The target was cofilin.

Target sequence: MSSGVGVNVECLQAFEELKLRKKYKYIIFKMSDNLKEVVVEKTAETSTYPEFLENLPADEPRYAVYDFDYEKPGDGQRNKITFYSWTPDTSKIRQKMVYASSKDAIRRQLVGIAVEMQGTDLSEVDYDSVLEKASRFSTA

Starting binder sequence: GLEALLRLRRYLIRKGKEKDEKLKAHIAKLQRKIARAGGAEARDLKFRLMLVQRNLAIVRRFFPESIPEAEEMIAEARRRQQ

A model of the two together, with the target as the first chain:
């Protein structure tokens, strides 16, 4: 259906700055107005986690990445790059379908994602939900 | 068709109930954490609580609670498409 969706080069450029240079704390992506490609909507160099969540629209889907820092008891600080497919249940069905079918186009380009989150409401992507998933796969 | 409208009606009510219960449970969890927290942790938890409370309010405005309300939502949506 949306198998021909492109990914604007700025998406990968911003992601590499987050991953390799720690320039961004998060990046929010959206579909372009003509629905032909994923584009960067917003970047932030600093943020708390709730400040990041505040930027996810209540009635529109988005993709995002967040440079998630957390502490594991007895183990000190840890970091995992977290990807979000934000498709709130209060958004339009056609938008949800476009984002669901376009996810693989952006996701496969983002090498280094350690945690993936699907969010249909804020409880699914709250700090504790991400922490639980990040901790579950941090035995290495 | 009629079958699709009946499925949409049931979906809207069920989804709304599911989201309401889930968000209320999460709010209760955050409230318990706030009761035991202080300082910066408490401020962070209160911000998270506010965001989830806003999400619940939006869910309650969006989803119908009854079959007549769901039918009115569907009828209004169809009028806008004309």
């Amino acid at each position: 259906m949306s198998s021909g969706v492109g990914v604007n080069v700025e998406c990968l450029q911003a992601f590499e700055e987050l991953k390799l240079r720690k320039k961004y704390k998060y990046i929010i992506f959206k579909m372009s107005d003509n629905l032909k490609e994923v584009v960067v909507e917003k970047t932030a160099e600093t943020s708390t986690y709730p400040e990041f969540l505040e930027n996810l629209p209540a009635d529109e889907p988005r993709y995002a990445v967040y440079d998630f820092d957390y502490e594991k008891p007895g183990d000190g600080q840890r970091n995992k790059i977290t990807f979000y497919s934000w498709t709130p249940d209060t958004s339009k069905i056609r938008q949800k379908m476009v984002y669901a079918s376009s996810k693989d186009a952006i996701r496969r380009q983002l090498v280094g994602i350690a945690v993936e989150m699907q969010g249909t409401d804020l409880s699914e992507v709250d700090y504790d939900s991400v922490l639980e998933k990040a901790s579950r796969f941090s035995t290495a | 068709g009629l079958e699709a409208l009946l499925r949409l009606r049931r979906y809207l009510i069920r989804k709304g109930k599911e989201k309401d219960e889930k968000l209320k449970a999460h709010i209760a969890k955050l409230q318990r954490k706030i009761a035991r927290a202080g300082g910066a942790e408490a401020r962070d938890l209160k911000f998270r609580l506010m965001l989830v409370q806003r999400n619940l309010a939006i869910v309650r405005r969006f989803f119908p609670e009854s079959i007549p309300e769901a039918e009115e939502m569907i009828a209004e949506a169809r009028r806008r498409q004309q």

All structures and binding effects here were computed rather than measured, and experiments might show something different.

## Step 1: F47Y and R54H

With F47Y and R54H in the binder's second helix, predicted affinity fell sharply. In the starting design, the first baseline, F47 lay against target P50, E51 and E54, while binder R54 formed a salt bridge with target E54. The variant could not be placed reliably. Histidine, shorter and mostly neutral, probably gave up the salt bridge, though the tyrosine may also have contributed.

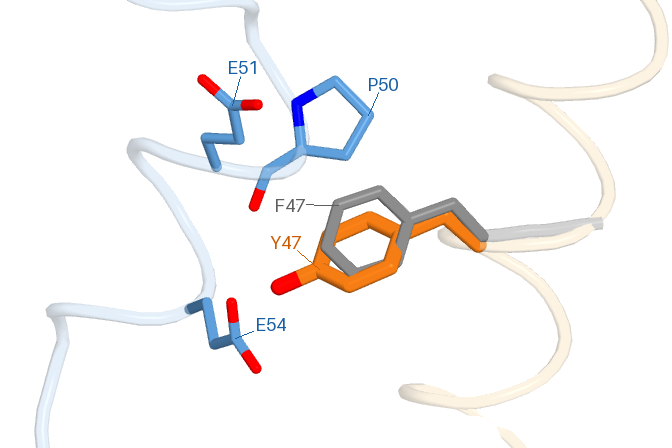
F47Y overlaid on the baseline pose, with the old side chain in gray, the new one in orange and target P50, E51 and E54 in blue. Dashes in these pictures mark polar contacts in a single prediction; only those that persist from model to model count as bonds in the text.

## Step 2: K22G and R48M

K22G and R48M together were predicted to diminish binding. In the first helix, binder K22 had formed salt bridges with target D121 and E124, whereas glycine only grazed target S123. In the second, M48 rested against target P50, L53 and D126 but lacked the arginine's salt bridges to D126 and D128. Gains elsewhere, including a bridge from binder K29 to target D128, apparently did not make up for removing positive charge from opposite an acidic surface.

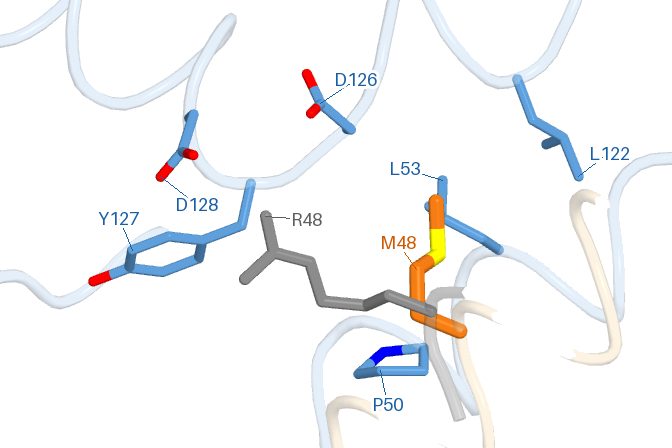
R48M with target P50, L53, D126 and D128.

## Step 3: K33R and N55W

The pair K33R and N55W was predicted to destabilize the complex greatly. Binder R33 kept the salt bridge to target D128. W55 traded a hydrogen bond to the backbone of target L122 for broader contact, reaching target A58, W86, P88 and D121. Meanwhile binder L23 left target D121, and binder R48 lost its bridge to target D126. The bulky ring may have disturbed the surrounding fit, although it was not tested alone.

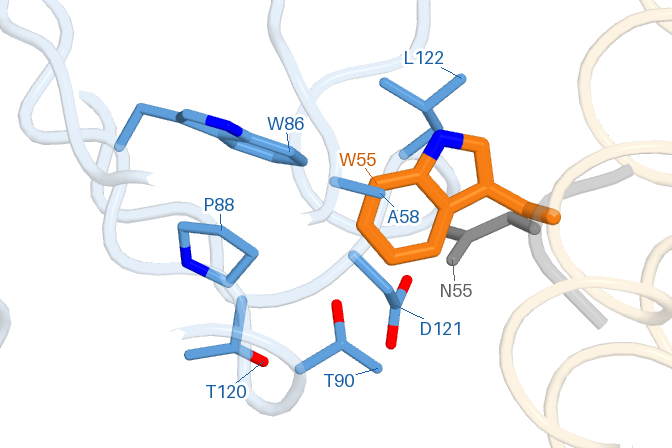
N55W among target A58, W86, P88, D121 and L122.

## Step 4: K33Q and F62I

K33Q and F62I brought a large drop in predicted affinity. In the baseline, binder K33 paired with target D128 and binder F62 leaned on target T90, in a loop. No dependable pose emerged for the variant, so the lost charge and the lost aromatic ring both remained possible causes.

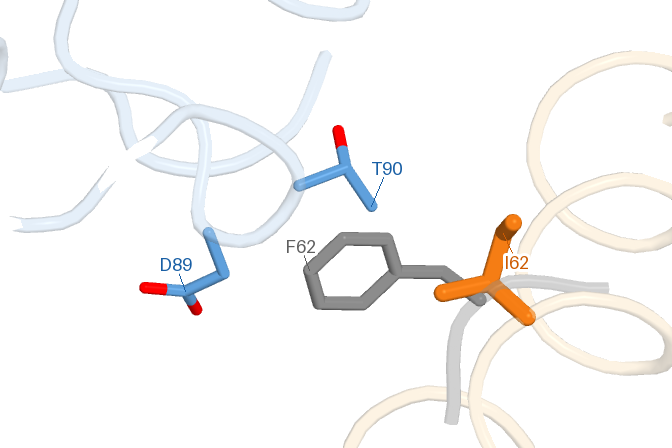
F62I superimposed on the baseline pose, near target D89 and T90.

## Step 5: R54E and F62Q

Combining R54E with F62Q was predicted to diminish binding severely. The variant's position on cofilin was uncertain. R54E put an acid where the binder had formed a salt bridge with target E54, plausibly turning attraction into repulsion, while F62Q replaced the ring against target T90 with a flexible polar group.

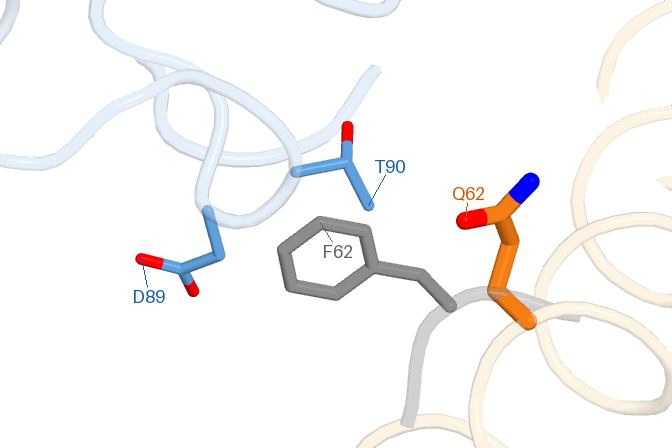
F62Q laid onto the baseline pose, beside target D89 and T90.

## Step 6: K15M and K22E

After the first-helix mutations K15M and K22E, predicted affinity fell steeply. Binder K15 had rested against target D89, and binder K22 had paired with target D121 and E124. There was no trustworthy new pose to inspect, but a glutamate facing those acids would be expected to repel them.

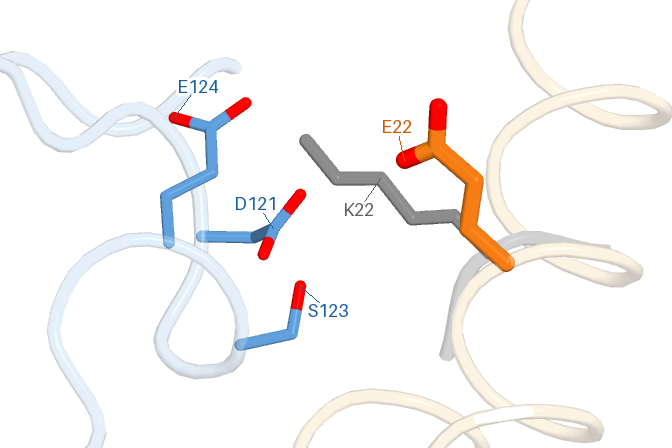
K22E overlaid on the baseline pose, with target D121, S123 and E124.

## Step 7: E21V and K22E

K22E returned with E21V, and the pair was predicted to destabilize the complex strongly. Again the binder found no reliable placement. Because binder E21 had no lasting contact with cofilin, the charge reversal opposite target D121 and E124, shared with step 6, was the likelier cause.

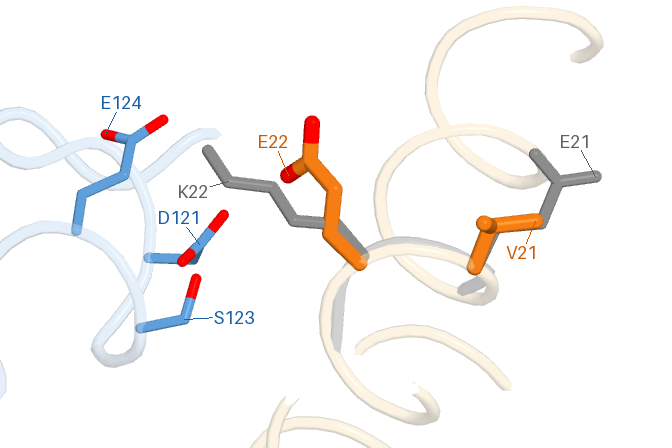
K22E and E21V on the baseline pose, near target D121, S123 and E124.

## Step 8: H26S and N55R

H26S with N55R left predicted affinity far below the baseline. Binder H26 had touched target S123 and hydrogen-bonded to target D126, while binder N55 had bonded to the backbone of target L122. The new arrangement was unresolved. Serine may have been too short and arginine too long to keep these bonds, and extra positive charge was evidently not enough.

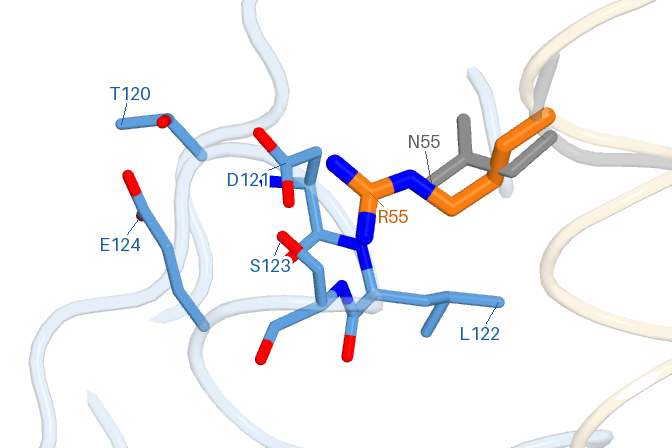
N55R superimposed on the baseline pose, beside target D121, L122 and S123.

## Step 9: R54Y and F62L

The mutations R54Y and F62L were predicted to diminish binding greatly. No convincing complex was obtained. Tyrosine lacked the charge to pair with target E54, and leucine offered target T90 no flat ring. Every replacement of binder R54 or F62 so far had fared poorly, but always alongside another mutation.

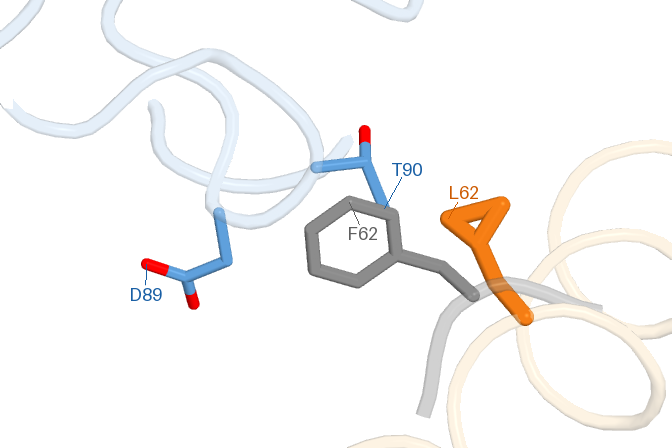
F62L laid onto the baseline pose, with target D89 and T90.

## Step 10: K15S and F47A

With K15S and F47A, predicted affinity fell. Binder S15 no longer reached target D89, and binder A47 kept contact with target P50 but not E51 or E54. The salt bridge from binder R54 to target E54 also disappeared. Despite some new contacts elsewhere, the smaller side chains seemed to leave too much of the site uncovered.

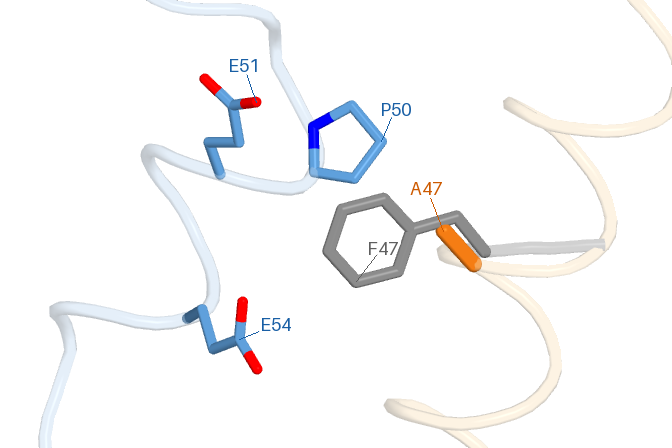
F47A beside target P50, E51 and E54.

## Step 11: F47W and Q81G

F47W and Q81G were predicted to boost binding, and both entered the baseline. Like the phenylalanine, W47 lay against target P50 and E51, but it also hydrogen-bonded to target E54, as an indole NH can. Binder D44 gained contact with target P50, and binder R48 settled against target D126. Binder position 81 made no steady contact before or after, so tryptophan was the more plausible contributor, though it was not isolated.

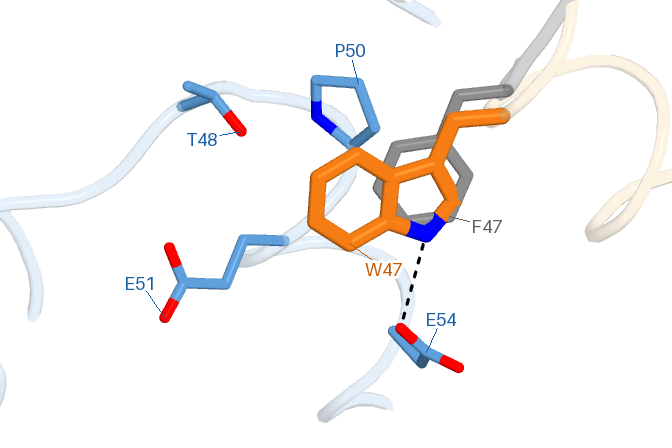
F47W with target T48, P50, E51 and E54.

## Step 12: K19E and F62Q

On the new baseline, K19E and F62Q were predicted to destabilize the complex severely. Binder K19 had formed salt bridges with target D89, D121 and E124 and a hydrogen bond with target T120. The variant had no well-defined pose. Glutamate would probably be repelled by this acidic cluster, and losing the ring against target T90 may have added to the cost.

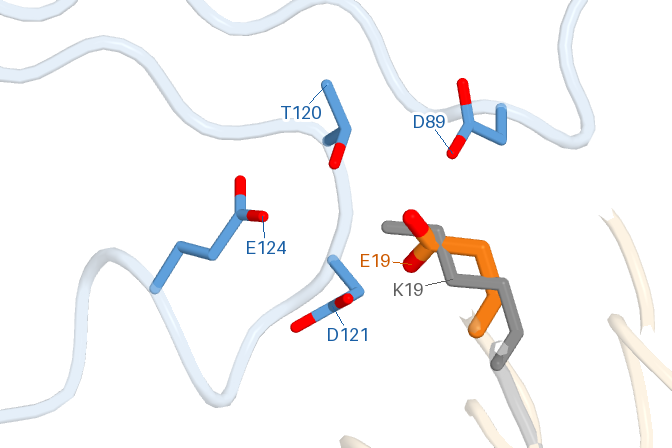
K19E overlaid on the baseline pose, among target D89, T120, D121 and E124.

## Step 13: K15R and P64A

When K15R and P64A were introduced, predicted affinity rose, and both were carried forward. Binder K15 had only brushed target D89 in the baseline. R15 formed a salt bridge with it and a hydrogen bond with target T120, while binder K19 lost its close packing with D89 but kept the bridge. Binder position 64 had no stable contact in either form, which suggested that arginine's longer reach and broader charged group were responsible.

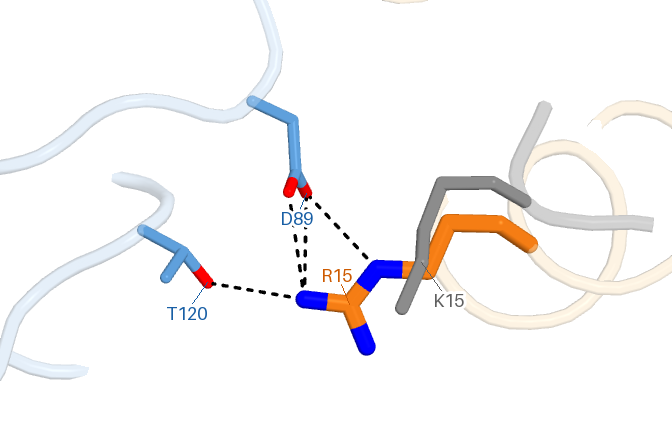
K15R next to target D89 and T120.

## Step 14: K29M and V52I

K29M and V52I left predicted affinity essentially unchanged, and neither was kept. Binder M29 still touched target D128 but lost the lysine's salt bridge. Binder I52 sat against target L122, which valine had only skimmed. A small loss and a small gain may have cancelled, or neither may have mattered much.

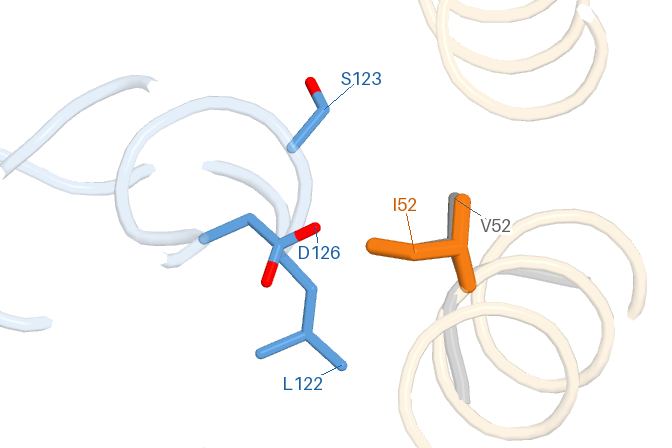
V52I near target L122, S123 and D126.

## Step 15: M50K and L51K

M50K and L51K, neighbors in the second helix, sent predicted affinity sharply down. Binder L51 had nestled against target P50, L53 and E54, whereas binder M50 had only fleeting contact with target E54. The variant could not be positioned with confidence. Burying a charge in the leucine's largely nonpolar site was a likely penalty, even with acids nearby.

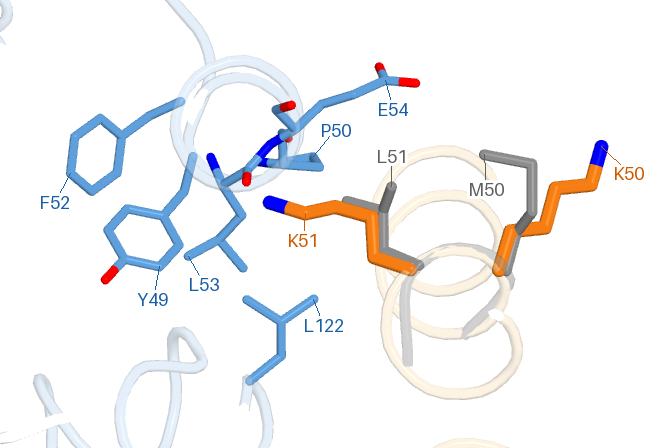
L51K and M50K on the baseline pose, with target P50, L53, E54 and L122.

## Step 16: L8R and V59L

L8R and V59L were predicted neither to stabilize nor to destabilize the complex appreciably, so the baseline stayed. Binder R8 just reached target I93, where leucine had made no steady contact. Binder L59 pressed against target T90 more fully than valine had. These added contacts brought no evident benefit.

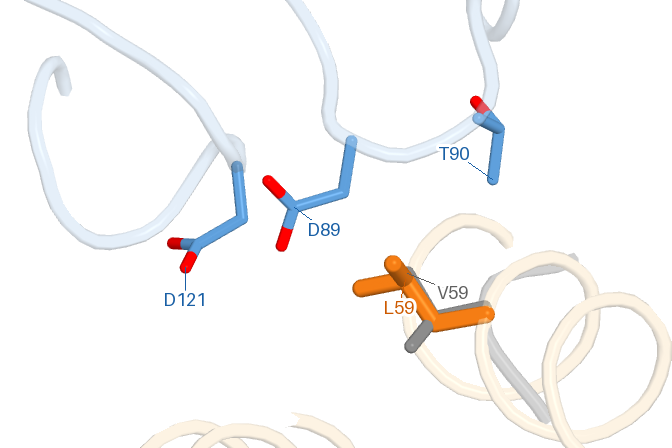
V59L beside target D89, T90 and D121.

## The resulting design

The best design was the baseline from step 13, carrying K15R, F47W, P64A and Q81G. Its predicted affinity was far above that of the start, and its interface was modelled with confidence.

Final binder sequence: GLEALLRLRRYLIRRGKEKDEKLKAHIAKLQRKIARAGGAEARDLKWRLMLVQRNLAIVRRFFAESIPEAEEMIAEARRRGQ

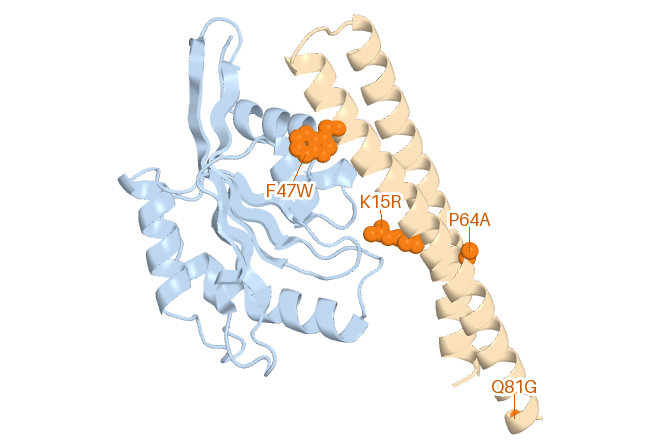
The final complex, with cofilin in pale blue, the binder in pale orange and the side chains that differ from the start as orange spheres.

## What the predictions favored

Along the binder's first helix, the predictions favored long, positive side chains facing cofilin's acids: R15 at target D89, K19 among target D89, D121 and E124, and K22 at target E124. Binder K33 paired with target D128, and R48 from the second helix with target D126 and D128. The charge on binder K29 appeared more dispensable.

The second helix supplied much of the shape. At binder position 47, the preference was for a large aromatic able to cover target P50 and donate a hydrogen bond to target E54, supported by the binder's nonpolar L51 and positive R54. Hydrophobic binder I58 and F62 covered target T90. Moderately sized polar residues suited the hydrogen-bonding sites, with binder H26 at target D126 and binder N55 at the backbone of target L122.

Since mutations came in pairs, each single-position preference was an inference. On the binder, the predictions argued against acids at 19, 22 or 54, a charge at 51, bulky residues at 55, a small residue at 47, and giving up the charge at 48 or 54 or the ring at 62.